Client: What does the starting design look like on its target, a PaaI family thioesterase from Algiphilus?

Target: MTDNPYQTMAQRFLEAIPHNQALGIALVDLQRGRARCRLPGKPALQGDPERGLYFPSVLLTLADAASGVAFVSALNEMVSVATLDLRIDYLRPVSVAEALVVDAHCYRCSGDVGFVQCDIHAEDAGAHAARVTASFMRRATRPGAAR

Starting antibody Fv: VH: EVQLQESGPSLVKPSQTLSLTCSVTGDYGREIYLSWIRKFPGNKLEYMGYIYYEDDIAYHPSLKSRISITRDTSKNQYYLQLNSVTTEDTATYYCASRYHKVWGAGTTVTVSS VL: DIVLTQSPATLSVTPGDSVSLSCRASQSANTNLHWYQQKSHESPRLLIKYTNELASGIPSRFSGSGSGTDFTLSINSVETEDFGMYFCQQHTFSSSTFGGGTKLEIK

In silico complex, binder last:
């Protein structure tokens, strides 16, 4: 049985934040509790124009977006969520000539809190760019919000 | 950029273990998201599996009982072992990066007595 | 497992013809469907990423379309260098598989 409620909800979640749309973050795969997002490289995303490398905050934004999607996917309902904590280990710089791909996995939900792990890699060569751990809180569903 | 090169025997006898090495050179060094793919004589491609950071390893289900993918980051090398080979394992073996933009040249292995 | 079925198995054309190659997935692959070309004695070459994104260095006569279970690779005005094998591949969390291939050959 194939069911697609996660895709619509996850896409709306990703699109609700103008910053994510301005960056061009796209959802490319989804499973309950797991999300893969992609960021095509652009010159506007570089933090070092001499070397053409991604500004580190771009990786953080990508991880936060993908982690939120993974958590919402694990909850399987239309709720907003908030980042509680996010730790990123930058492993190596990446050229904006390559797209970035993040794999996010919500590996534990405990009450209203979800715990997510991400890995970011450079698309073409597969170089491991960052490791992320994060936690998120679901917010109370407003009456009628599901409509 | 990143370059990949396969090496290993061109002939292996049935029931033996096939062992191949992928050497990685270039800017992305020791740890990359690396896959093994093989091409059979009939032009059919099979994704064999991958290895990524810290024991993130996955294998194609049909190979799971006899395949091992490992690495040695001090040598920038990745390894494929395939146990108990038969003539149906005759193929050209490739290592490749994520989404297979970067490929090695391939190494042809014949399994024959 | 997601099975990818490519059709036709062989397509014979004259240079200058425009062609479409089909890849059908047994389950939805969303847009995570990629296309490769492989010429004799060469490694595969990535043509199209994520259904419709042209890989760097690939001529614009190649294009991709589709979603879900039905995907198409189009070549507008085939050139002599385009003859060879074409494969689709999917990468979902559940699996990574290749289609059986389409051979594009000169008529």
């Amino acid at each position: 049985m194939t069911d697609n409620p996660y895709q619509t909800m996850a896409q709306r979640f990703l699109e609700a934040i103008p910053h994510n749309q301005a960056l061009g973050i796209a959802l490319v795969d989804l499973q309950r509790g797991r999300a893969r997002c992609r960021l095509p490289g652009k010159p506007a995303l570089q933090g070092d124009p001499e070397r053409g490398l991604y500004f580190p905050s771009v990786l953080l934004t990508l991880a936060d977006a993908a982690s939120g999607v993974a958590f919402v996917s694990a909850l399987n309902e239309m709720v907003s969520v908030a980042t509680l904590d996010l730790r990123i280990d930058y492993l190596r710089p990446v050229s904006v000539a390559e797209a970035l791909v993040v794999d996010a996995h919500c590996y534990r939900c405990s009450g209203d809190v979800g715990f997510v792990q991400c890995d970011i890699h450079a698309e073409d060569a597969g170089a491991h760019a960052a490791r992320v751990t994060a936690s998120f809180m679901r917010r109370a569903t407003r009456p009628g919000a599901a409509r | 950029e990143v370059q990949l090169q396969e090496s290993g025997p061109s002939l292996v006898k049935p029931s033996q273990t096939l062992s191949l090495t992928c050497s990685v050179t270039g800017d992305y060094g020791r740890e990359i998201y690396l896959s093994w793919i093989r091409k059979f004589p009939g032009n059919k491609l099979e994704y064999m599996g991958y290895i990524y950071y810290e024991d993130d390893i996955a294998y194609h289900p049909s190979l799971k009982s006899r395949i091992s993918i490992t690495r040695d980051t001090s040598k920038n090398q990745y390894y494929l072992q395939l146990n108990s080979v038969t003539t149906e394992d005759t193929a050209t073996y490739y290592c490749a990066s994520r989404y297979h933009k970067v490929w090695g040249a391939g190494t042809t292995v014949t399994v024959s007595s | 497992d997601i099975v990818l079925t490519q059709s036709p198995a062989t397509l014979s054309v004259t240079p200058g013809d425009s062609v479409s190659l089909s890849c059908r997935a047994s389950q939805s692959a969303n847009t995570n469907l990629h296309w490769y070309q492989q010429k004799s004695h060469e490694s595969p070459r990535l043509l199209i990423k994520y259904t419709n994104e042209l890989a760097s260095g690939i001529p614009s006569r190649f294009s991709g379309s589709g979603s879900g279970t039905d995907f198409t690779l189009s070549i507008n005005s085939v050139e002599t260098e385009d003859f060879g094998m074409y494969f689709c591949q999917q990468h979902t969390f559940s699996s990574s598989t290749f289609g059986g291939g389409t051979k594009l050959e000169i008529k």

Consultant: The heavy chain (H:) grips H121 and the E123–H128 loop, while the light chain (L:) covers the strands around V28, D29, R36 and R38. Target residues carry no prefix, and numbering runs sequentially along each chain. All structures and outcomes here are computed, with no experimental confirmation.

Client: Are L:N32L in CDR-L1 and L:Y50Q in CDR-L2 favourable for binding?

Consultant: Strongly unfavourable, by prediction, with no reliable pose. L:N32 only grazes the target, whereas L:Y50 lies against V28 and R38 and hydrogen-bonds to E123. Losing that ring may matter more, but the substitutions aren't separated.

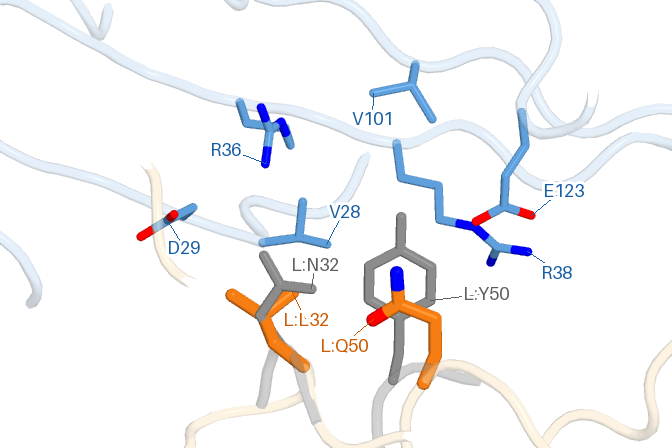
L:Y50Q and L:N32L near V28, D29, R38 and E123, with old side chains gray, new ones orange and target residues blue. Here and below, any dashes link polar atoms that lie close in one sampled model; the text follows the consensus of the predictions, so the two can differ.

Client: How do H:I32E and H:Y33S in CDR-H1, H:Y53R in CDR-H2 and L:Y50G look?

Consultant: Poor; predicted binding collapses, and the placement is uncertain. The original residues cover G126 and A127, H121, H128 and R131, and V28 and R38, respectively. Removing so much packing at once is the likely cause.

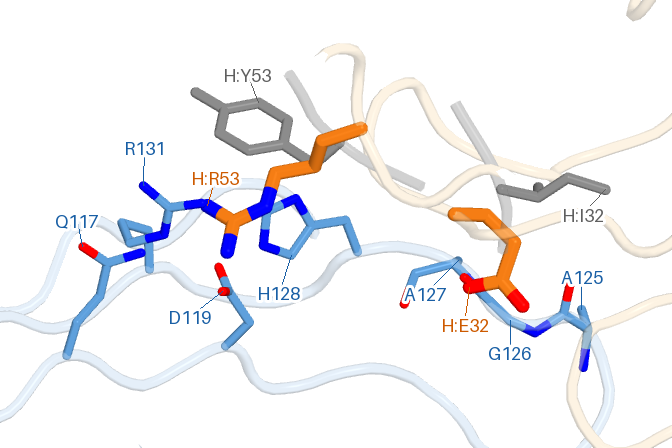
H:Y53R and H:I32E, laid onto the earlier pose, near G126, A127, H128 and R131.

Client: Is binding preserved with H:R30S, H:E31D and H:Y33A in CDR-H1, plus H:Y52D in CDR-H2?

Consultant: Preserved and improved in the model, making this the best design so far. H:D31 forms a salt bridge with R92 that the glutamate lacked. H:A33 gives up packing on H121 but keeps the backbone hydrogen bond to G126. H:D52 loses the tyrosine's contacts with D119, H121 and H128, and H:30 has no steady contact either way. The bridge plausibly helps, though the credit is shared.

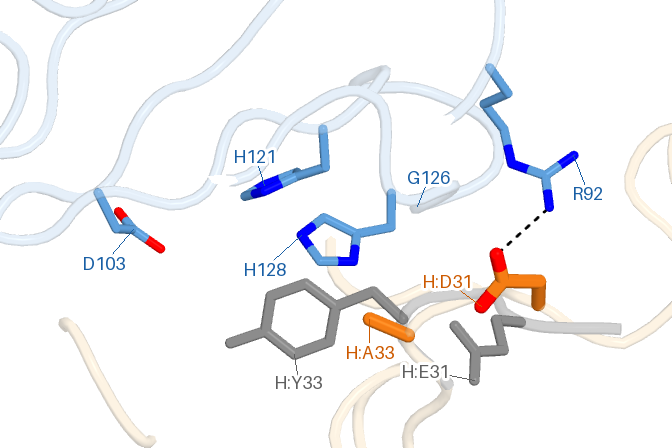
H:E31D and H:Y33A with R92, H121, G126 and H128.

Client: Is L:N32S on that design an upgrade or a downgrade?

Consultant: Neither; a predicted sideways move, so it isn't kept. Serine turns a glancing contact into a hydrogen bond with V28's backbone. L:F93 gains a backbone bond to D29 while L:T92 loses one to R36, perhaps an even trade.

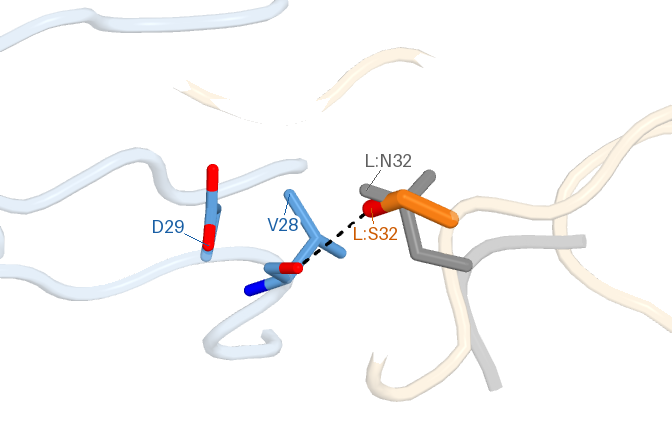
L:N32S beside V28 and D29.

Client: Are H:I32L, H:A33P, H:Y53H and CDR-H3's H:K101R favourable?

Consultant: They look neutral in the prediction and are set aside. Leucine shifts from G126 and A127 to A125. Proline, lacking an amide hydrogen, touches G126 without the backbone bond. Histidine bonds to H128 instead of H121, and arginine adds a salt bridge to E123. Gains and losses may cancel.

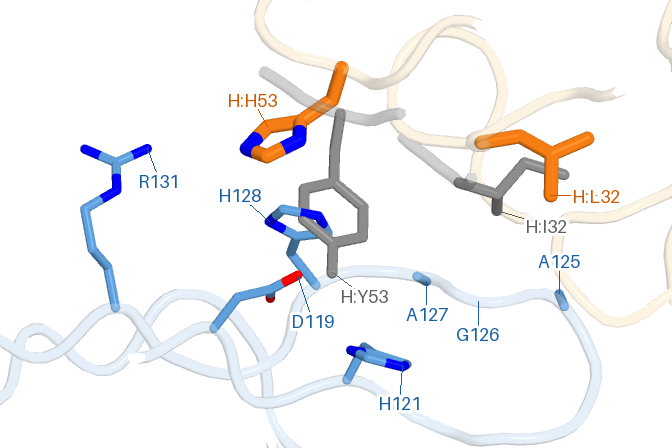
H:Y53H and H:I32L near H121 and A125–H128.

Client: How does H:S97R in CDR-H3 look together with L:N32S?

Consultant: Poor; modelled binding deteriorates. L:S32 again bonds to V28 and was neutral alone, which points to the arginine. Its hydrogen bond goes to A125's backbone rather than D124's, and H:I32 loses G126 and A127, suggesting that the bulk disturbs the loop's fit.

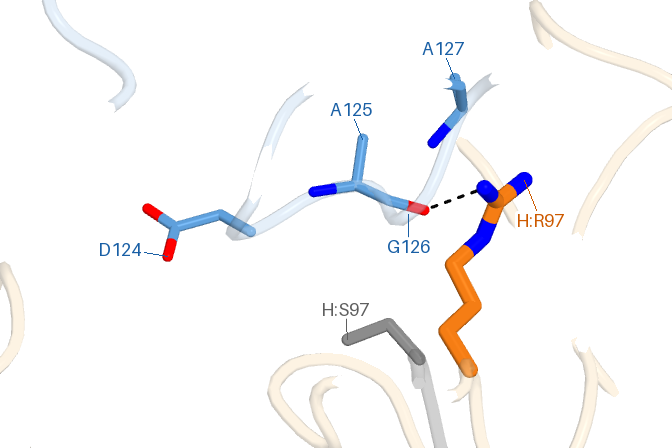
H:S97R beside D124–A127.

Client: Is binding preserved with H:Y53G?

Consultant: Essentially preserved, by prediction, so the best design so far stands. The ring's contacts with D119, H121 and H128 give way to a backbone bond with G126. The pose shifts, H:D31 leaves R92, and H:K101 bridges to D124. The tyrosine seems dispensable when other contacts compensate.

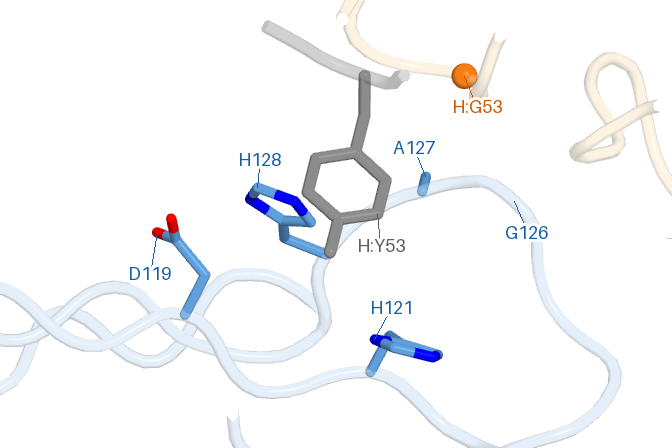
H:Y53G near D119, H121, G126 and H128.

Client: Are H:R98D and H:Y99F, both in CDR-H3, an upgrade or a downgrade?

Consultant: A large predicted downgrade. Aspartate removes the like-charge pairing of H:R98 with R36 but finds no lasting partner. Phenylalanine still rests on R36, V101 and H121, yet without the hydroxyl it loses the hydrogen bonds to R36 and H121. CDR-H1 contacts also fall away. Either substitution could be responsible.

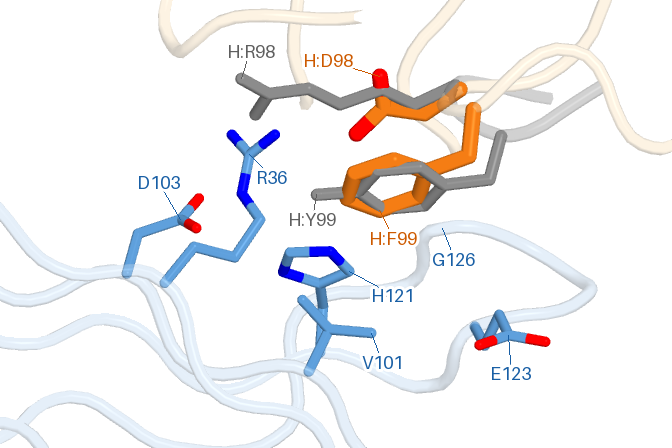
H:Y99F and H:R98D with R36, V101, H121 and E123.

Client: Is L:N30V in CDR-L1 favourable?

Consultant: Favourable in the model, and it is carried forward. Asparagine hydrogen-bonds to Q7, whereas valine nestles against Q7, L27, V28 and D29. L:T31 and L:N32 also gain backbone bonds with V28. A compact, branched hydrophobic residue probably seats the loop along this strand.

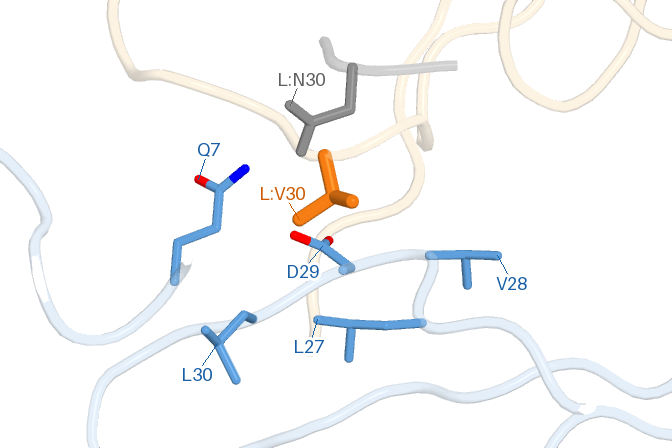
L:N30V with Q7 and L27–L30.

Client: How do H:Y53D and CDR-L1's L:T31K look?

Consultant: Promising: predicted binding improves, giving a new best design so far. Aspartate exchanges tyrosine's hydrogen bond to H121 for a salt bridge with R92 and hydrogen bonds to H128's side chain and backbone. L:K31 simply retains the backbone bond to V28. An acid facing R92 is the likelier explanation, though it isn't isolated.

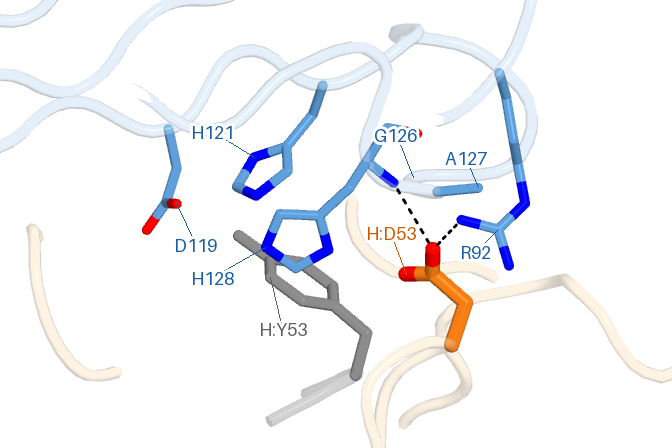
H:Y53D with R92, H121, A127 and H128.

Client: Is binding preserved with H:D31E and H:Y99W?

Consultant: Essentially preserved in the prediction, and neither is adopted. Glutamate maintains the R92 bridge. Tryptophan stays on V101 and E123, adds R36 and hydrogen-bonds to E123's backbone instead of H121, while H:R98 loses H121 and G126. Another hydrogen-bonding aromatic appears tolerable here.

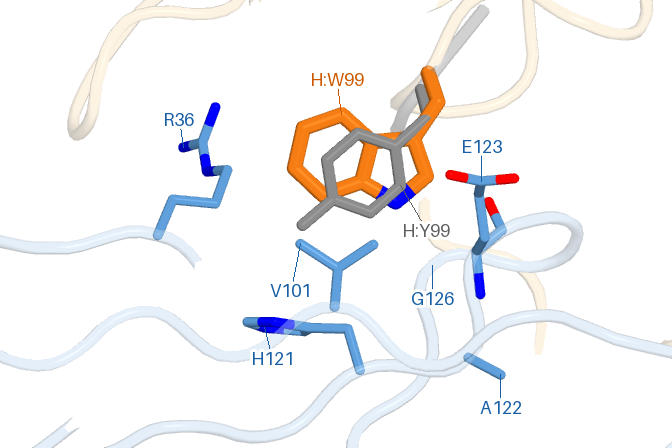
H:Y99W with R36, V101, H121 and E123.

Client: Are H:D53E, H:K101D, L:A29V in CDR-L1 and L:H91R in CDR-L3 an upgrade or a downgrade?

Consultant: A steep computed downgrade. H:E53 retains H128 but loses the R92 bridge. H:D101 replaces a salt bridge to D124 with an acid beside both E123 and D124, which should repel. L:V29, like the alanine, merely brushes the target, and L:R91 keeps the backbone bond to R36. The heavy-chain substitutions are the likelier causes.

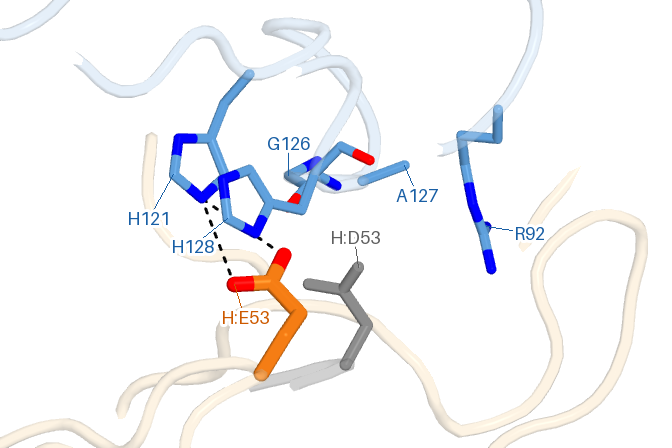
H:D53E near R92, H121 and H128.

Client: Is L:A29G favourable?

Consultant: Strongly unfavourable, by prediction. Alanine only skims D29 and glycine makes no steady contact, so direct contacts don't explain it. The pose moves and CDR-H1 slips off A125. Glycine's flexibility may loosen CDR-L1.

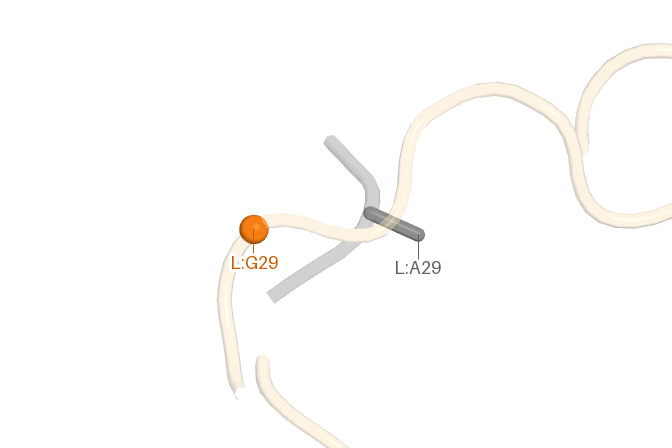
L:A29G, with the old binder laid onto the new pose and no target residue close enough to draw.

Client: How do H:R98T, L:V30H, L:H91A and the framework substitution L:K49Q look?

Consultant: Poor; modelled binding deteriorates sharply. Threonine loses arginine's packing on H121 and bond to G126's backbone. Histidine rests only on D29, where valine also reaches Q7, V28 and L30. Alanine loses the backbone bond to R36. Glutamine relieves a like-charge pairing with R38 but forfeits the E123 salt bridge. With losses so widespread, none can be singled out.

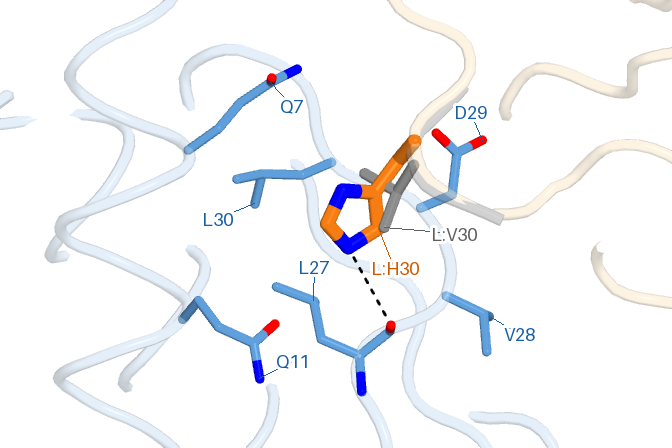
L:V30H with Q7 and V28–L30.

Client: Which design comes out best overall?

Consultant: The one from the H:Y53D and L:T31K step, which also carries H:R30S, H:E31D, H:Y33A, H:Y52D and L:N30V. It is predicted to bind far better than the start, with a confidently modelled interface.

Final design: VH: EVQLQESGPSLVKPSQTLSLTCSVTGDYGSDIALSWIRKFPGNKLEYMGYIDDEDDIAYHPSLKSRISITRDTSKNQYYLQLNSVTTEDTATYYCASRYHKVWGAGTTVTVSS VL: DIVLTQSPATLSVTPGDSVSLSCRASQSAVKNLHWYQQKSHESPRLLIKYTNELASGIPSRFSGSGSGTDFTLSINSVETEDFGMYFCQQHTFSSSTFGGGTKLEIK

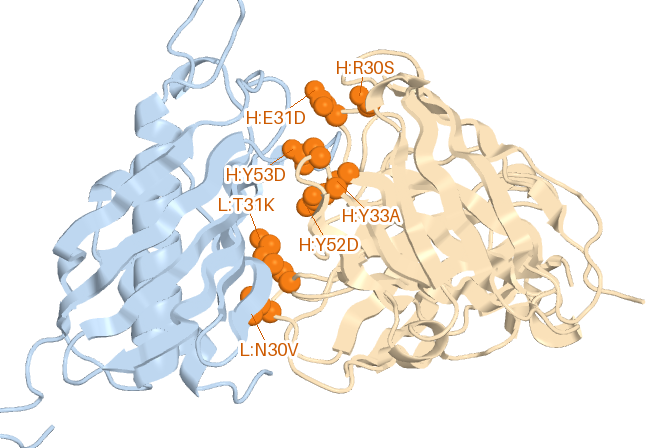
The final complex, with the target pale blue, the binder pale orange and side chains that differ from the start as orange spheres.

Client: What does this target want from a binder?

Consultant: The predictions favour acids facing R92: aspartate at H:53, and aspartate or glutamate at H:31. The acidic E123 and D124 suit basic partners at L:49 and H:101. Around H121 and the adjoining loop, the favoured set is a small H:S97, a long H:R98 and a hydrogen-bonding aromatic at H:99. The V28–D29 strand suits valine at L:30, backed by main-chain hydrogen bonds, while L:Y50 and L:F93 cover the surface around R38 and R36.

The clearest things to avoid are glycine at L:29 and arginine at H:97. Evidence from combined substitutions also argues against an acid at H:101, shortening H:R98 and removing the L:Y50 ring.